User: A tryptophan sits on one of the target's strands, in a site it shares with two phenylalanines and a tyrosine. The target is a bacterial VOC family protein, or possibly one domain of it, with this sequence: MSALTQGTHHIGLTVSMLEESTAFFTQILGWKEVFRKPSYPAVFVSDGSIMLTLWQVKSNHRMEFDRRSNVGLHHLALGVANEETLQQIHQKIADSGLRIEFPPEDVGDGPSKHMMCYEPSGIRVEFLCKGN

The starting design is a minibinder of 76 residues: LSKRAFRAVIEEVRRLVRELADMPEELAVAVHALLLKNKVTKEEAEEIKRRIPGDSPALKELADILDQYIRYAASQ

Structure prediction before any mutation:
Amino acid sequence: MSALTQGTHHIGLTVSMLEESTAFFTQILGWKEVFRKPSYPAVFVSDGSIMLTLWQVKSNHRMEFDRRSNVGLHHLALGVANEETLQQIHQKIADSGLRIEFPPEDVGDGPSKHMMCYEPSGIRVEFLCKGN
Amino acid sequence: LSKRAFRAVIEEVRRLVRELADMPEELAVAVHALLLKNKVTKEEAEEIKRRIPGDSPALKELADILDQYIRYAASQ
């Protein structure tokens, strides 16, 4: 029996710092802004393959992202074309002052490489490329 | 898009406006996802806007969705 779904249609993320989270995707990762609506508030961004919808958290009693204690997203993993691009992303994130959990390293014994960071709203983001 | 695929996109936009008329956030997500998935061009999005006019809240929301998509598509 084949899978009944055809991949990811889109992912909605609640964020605490809407403009800063948007800039992470558009200015660091080169994604494009597709739509924004201040009254929601929300911004939609895309890299041409997937759309993320970013929604400003509205509650004064917000919960921070915490993969260990909150049921929900553990991390978001984004594919990257090669190691050169992974190193470029790492340098841009480092220059921006965002928290890096670990820099580019082998996944297990390789050949894949990955890194892990936190975008401005604290969501855990992985970048992963296939090894050479 | 082919003529048939484009007609199918227009009919899906009409359906989304009807079904999500009182759910503007859901309408915005669904329409943008549809347009991006089908790689709708600037010219095609302009045509959709011409074919689905109106002043209801849902149709005003659609016009804003299409205007922003047209700007996005023009930058591609």

How do the two fit together?

Reply: That tryptophan is the target's Trp55. The binder's second helix lies against it and the surrounding strand residues, while the fourth helix runs along the target's stretch from Lys32 to Lys37. Every structure here, and every gain, loss or lack of change, is a computed estimate and not a measurement. Each mutant is compared with the parent sequence, meaning the best design up to that point.

User: What happens with threonine in place of the binder's Val29?

Reply: This mutant is predicted to bind far worse. Val29, in the second helix, nestles among the target's His10, Phe44, Thr53 and Trp55. Threonine has nearly the same shape but trades a methyl group for a hydroxyl, which is probably costly to bury beside aromatic rings. The mutant cannot be placed reliably on the target, so its contacts are unknown.

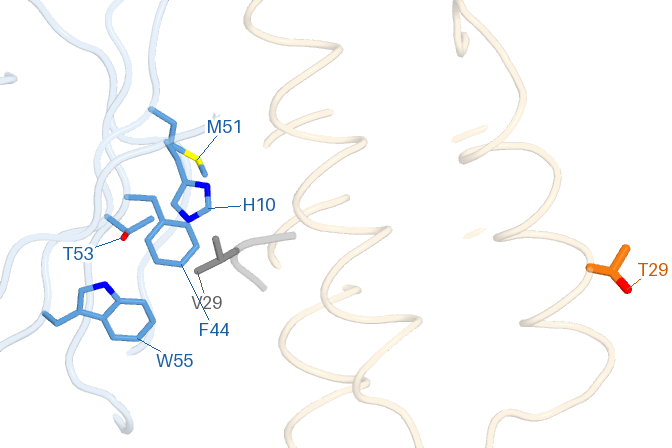
Threonine (orange) in place of Val29 (gray), overlaid on the parent's pose, with target residues His10, Phe44, Thr53 and Trp55 in blue. In every panel, a dashed line is a polar contact in that particular model; the description keeps to bonds found in a majority of the models.

User: And leucine in place of Glu25, together with glutamate in place of Val29?

Reply: The predicted effect is strongly negative. In the parent, Glu25 of the second helix rests against the target's Tyr40 and Trp55, but the mutant has no dependable pose to compare. A charge in the valine's largely nonpolar niche is a plausible cause, though the two swaps cannot be judged separately.

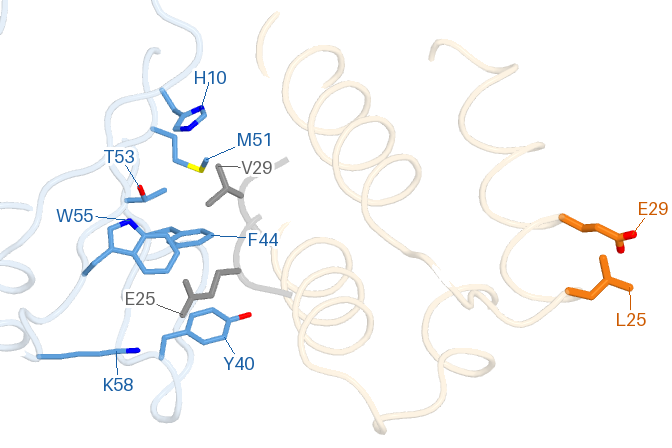
Leucine in place of Glu25 and glutamate in place of Val29, overlaid on the parent's pose near target residues Tyr40, Phe44 and Trp55.

User: What about glutamine in place of Met23?

Reply: The mutant is predicted to bind better. Position 23 lies in a binder loop just before the second helix, and neither side chain holds a steady contact with the target, so the interface does not explain the gain. A polar residue may simply suit that loop. The parent sequence now carries Gln23.

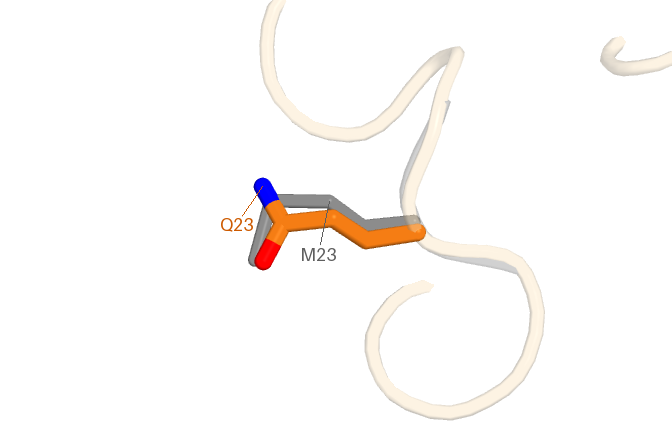
Glutamine in place of Met23, with no target residue near enough to draw.

User: How does asparagine in place of Tyr72 fare?

Reply: It is expected to make a much weaker binder. Tyr72, in the fourth helix, lays its ring against the target's Lys32 and Val34. Asparagine still touches Val34 and forms hydrogen bonds to the backbone of the target's Glu33 and Val34, but it loses Lys32, and the binder's His32 also loses touch with Val34. The new bonds apparently cannot replace the cover of a broad ring.

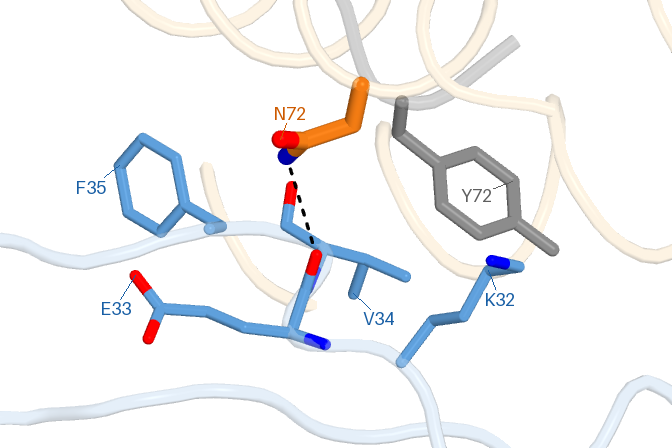
Asparagine in place of Tyr72, beside target residues Lys32, Glu33, Val34 and Phe35.

User: Suppose there is proline in place of Glu25 and arginine in place of Glu61.

Reply: That mutant is predicted to bind far worse, and its position on the target is uncertain. In the parent, Glu61 of the fourth helix forms a salt bridge with the target's Lys37 and a hydrogen bond with its Tyr40. Arginine would face the lysine with a like charge, while proline at 25 could give up the glutamate's reach to the target's Tyr40 and Trp55. Either or both might be responsible.

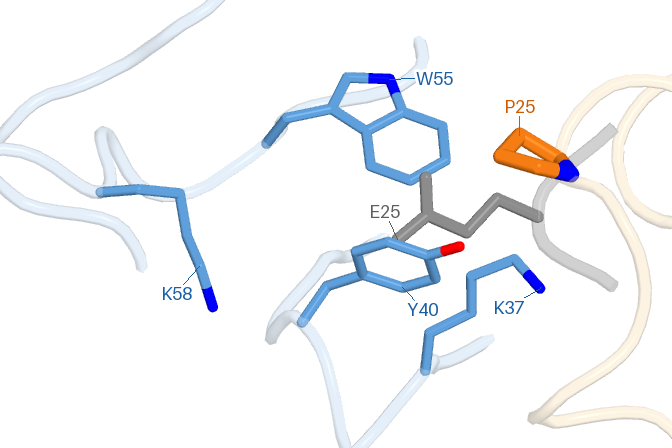
Proline in place of Glu25, with target residues Lys37, Tyr40, Trp55 and Lys58.

User: What does glutamate in place of Ala74 do?

Reply: Predicted binding stays about the same. This position, near the end of the fourth helix, has no lasting target contact with either residue, so the added charge seems to have nothing to act on. The parent keeps alanine.

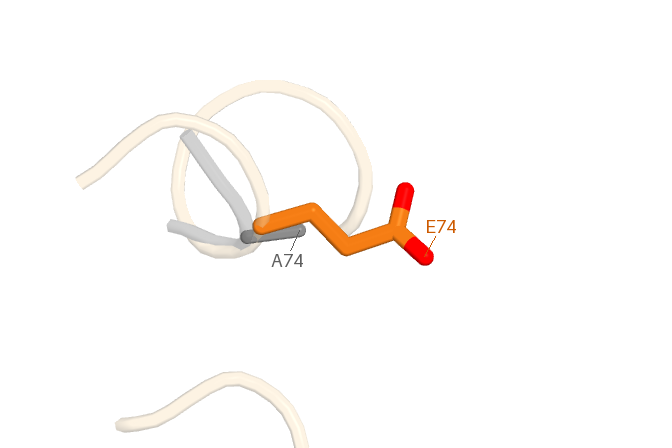
Glutamate in place of Ala74, with no target residue close enough to show.

User: And proline in place of Glu61?

Reply: Here the predicted effect is strongly negative. The links to the target's Lys37 and Tyr40 both vanish, and proline makes no steady contact of its own. The binder's Ala33 picks up contact with the target's His9, evidently too little to compensate. The result suggests that the glutamate's polar links matter, although proline may also disturb the helix.

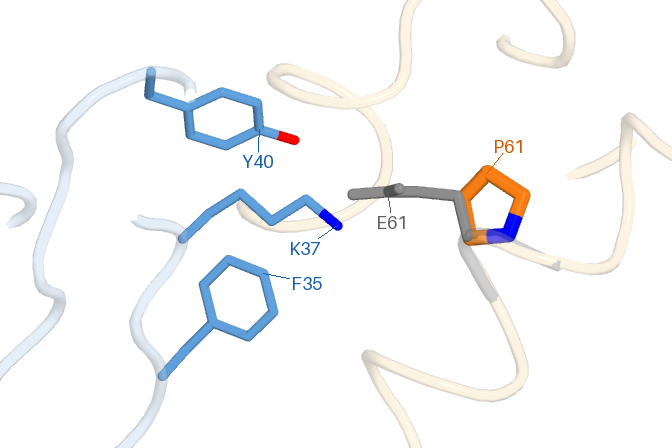
Proline in place of Glu61, near target residues Phe35, Lys37 and Tyr40.

User: What comes of glycine in place of Pro24?

Reply: A weaker binder is expected. Pro24, at the start of the second helix, makes a hydrogen bond through its backbone to the target's Tyr40, and glycine keeps that bond. Since the contact survives, the loss may come from flexibility: proline restrains the backbone, whereas glycine loosens it.

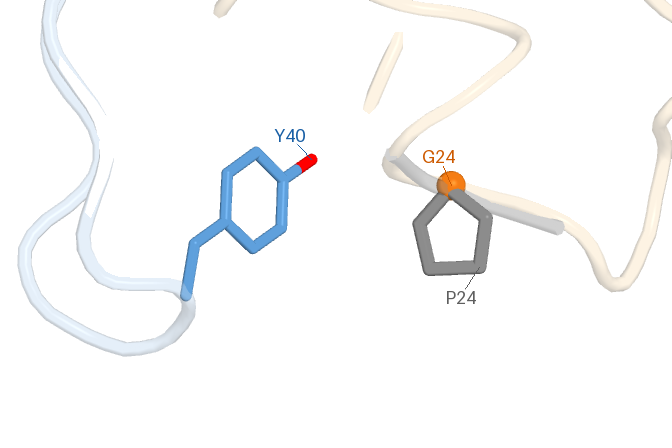
Glycine in place of Pro24, next to the target's Tyr40.

User: How about aspartate in place of Ser75?

Reply: The predicted effect is roughly neutral. Neither residue engages the target steadily from this spot at the tip of the fourth helix, so the parent sequence retains serine.

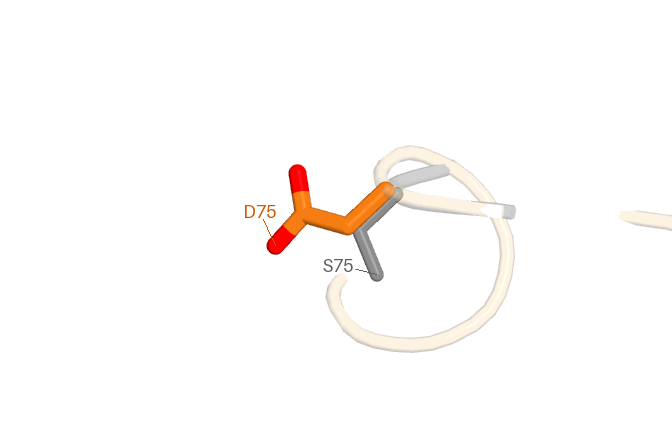
Aspartate in place of Ser75, with no target residue within drawing range.

User: And aspartate in place of Pro24?

Reply: This mutant is predicted to bind worse. Aspartate preserves the backbone hydrogen bond to the target's Tyr40 and even adds contact with that residue. Both replacements at 24 thus keep the bond yet lose ground, which points to proline's rigidity as the likely asset.

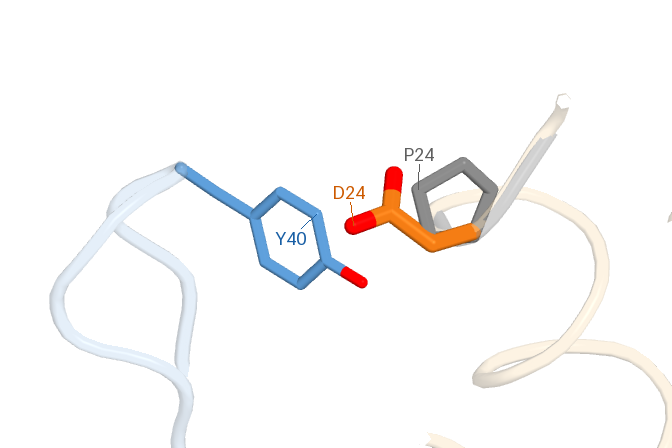
Aspartate in place of Pro24, alongside the target's Tyr40.

User: What is the outcome with arginine in place of Leu36?

Reply: The mutant is expected to be a far weaker binder. Leu36, in the second helix, sits against the target's Val34 and Met51. Arginine keeps only Met51, and the binder's Val29 loses contact with the target's Thr53. A long, charged side chain probably fits this greasy patch poorly and shifts the helix.

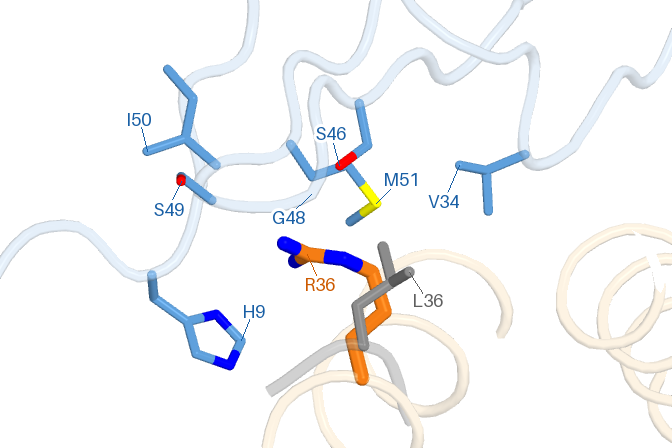
Arginine in place of Leu36, with target residues including Val34, Ser46 and Met51.

User: What about proline in place of the binder's His32?

Reply: The predicted effect is positive. Histidine, in the middle of the second helix, contacts the target's Val34, Phe35, Phe44 and Met51, whereas proline only grazes Val34 and Met51. The contacts alone do not account for the gain, and proline usually strains a helix. One possibility is that the bulky, polar histidine is an awkward fit on this hydrophobic surface. Pro32 joins Gln23 in the parent sequence.

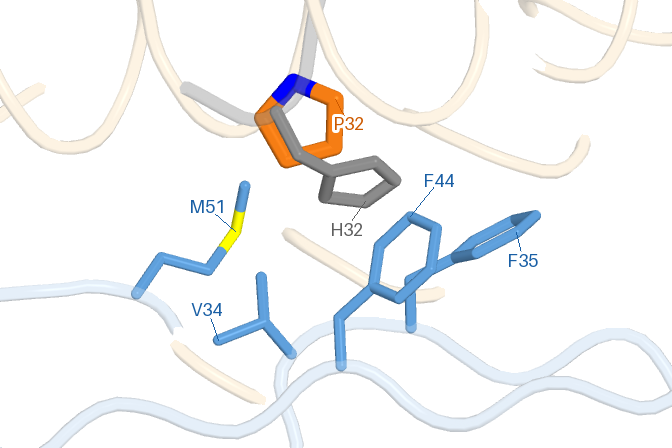
Proline in place of His32, facing target residues Val34, Phe35, Phe44 and Met51.

User: On this new parent, what does glutamate in place of Ala74 do?

Reply: Again, predicted binding is essentially unchanged. Neither side chain settles against the target, and alanine stays.

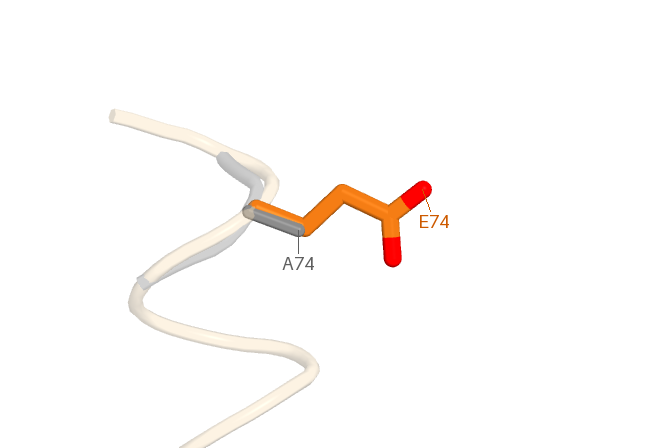
Glutamate in place of Ala74, again with no target residue near enough to draw.

User: What happens with threonine in place of Pro32 and serine in place of Thr41?

Reply: Together they are expected to give a stronger binder. Thr32 sits against the target's Val34, Phe44 and Met51, a fuller fit than proline's, while remaining smaller than histidine. It also restores the backbone NH that a helix normally uses. Position 41 is in a binder loop, without steady target contact before or after. Threonine at 32 is the more obvious explanation, but neither swap is tested alone. Both pass into the parent sequence.

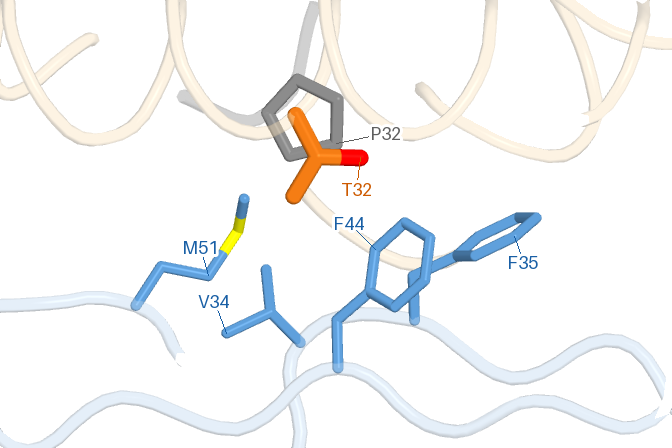
Threonine in place of Pro32, with target residues Val34, Phe35, Phe44 and Met51.

User: And arginine in place of the binder's Ala33?

Reply: That mutant is predicted to bind worse. Ala33, in the second helix, lightly brushes the target's His9 and Met51. Arginine leans on His9 and forms a hydrogen bond to its backbone, but no longer touches Met51. The cost of confining a large, flexible, charged side chain may outweigh the new bond.

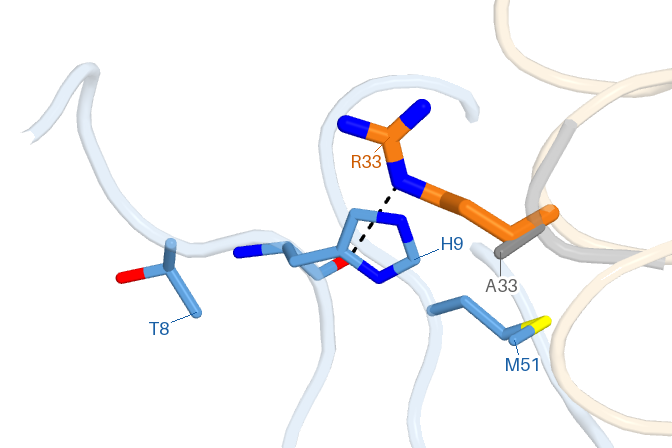
Arginine in place of Ala33, near target residues Thr8, His9 and Met51.

User: How does tyrosine in place of Leu36 turn out?

Reply: Its predicted effect is strongly negative. Tyrosine keeps the target's Met51, reaches Ser46 and Gly48, and makes hydrogen bonds to Ser46 and the backbone of Gly48 and Ser49. The binder's Lys37 also gains contact with the target's His9. Yet, just as with arginine at 36, the target's Val34 is left behind and the binder's Val29 parts from the target's Thr53. Both larger residues seem to unseat the helix.

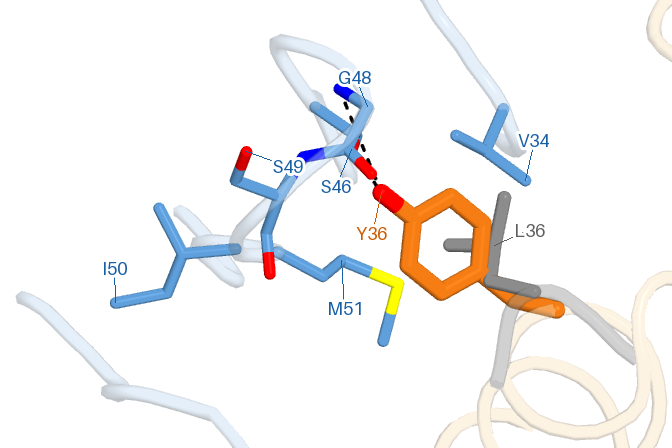
Tyrosine in place of Leu36, among target residues including Val34, Ser46, Gly48, Ser49 and Met51.

User: What about methionine in place of Gln68?

Reply: The mutant is expected to be a weaker binder. Gln68, in the fourth helix, rests on the target's Phe35 and forms a hydrogen bond to the backbone of its Arg36. Methionine touches both residues but cannot make the same bond, which probably accounts for the loss.

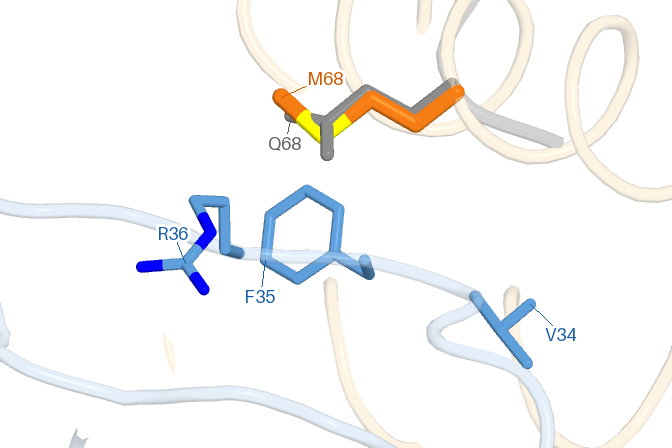
Methionine in place of Gln68, beside target residues Val34, Phe35 and Arg36.

User: Which design comes out best overall?

Reply: It is the one with glutamine in place of Met23, threonine in place of His32 and serine in place of Thr41: LSKRAFRAVIEEVRRLVRELADQPEELAVAVTALLLKNKVSKEEAEEIKRRIPGDSPALKELADILDQYIRYAASQ

It is predicted to bind far better than the starting design, and its interface is modelled with confidence.

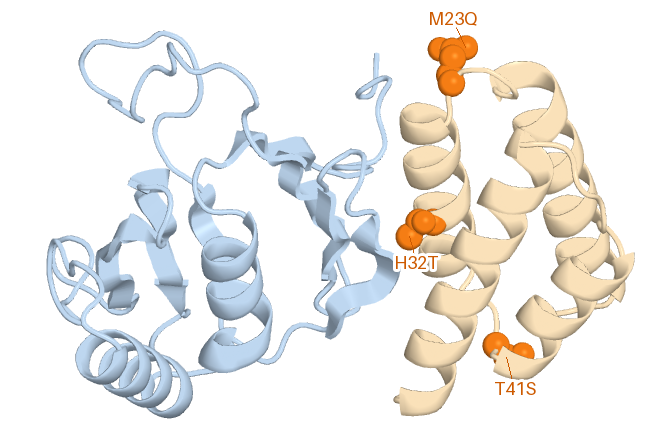
The whole final complex, with the target in pale blue, the binder in pale orange and the side chains that differ from the start as orange spheres.

User: So what does this target want from a binder?

Reply: The predictions favor compact side chains on the second helix, where it meets the target's strands. That means nonpolar Val29 against the target's Phe44 and Trp55, and Leu36 against its Val34 and Met51. Position 32 appears to prefer something smaller than histidine, with threonine in the best design, and position 33 does better with alanine than arginine. Rigid Pro24 is favored beside the target's Tyr40. Glu25 and Ala28 also lie against the aromatic patch, though neither is varied alone.

On the fourth helix, the predictions favor acidic Glu61 facing the target's Lys37, the amide of Gln68 bonding to the target's backbone, and the ring of Tyr72 covering the target's Lys32 and Val34. The binder's Asp64 adds a salt bridge to that same Lys37, and its Ile65 rests on the target's Phe35, but both are untested. Away from the interface, glutamine is favored at 23, while acidic residues at 74 or 75 make little difference.

The swaps to avoid, by these predictions, are polar residues at 29, bulkier ones at 36, flexible ones at 24 and proline at 61. New hydrogen bonds at 33, 36 and 72 all come with weaker predicted binding, so preserving the close nonpolar fit looks more valuable than adding polar contacts.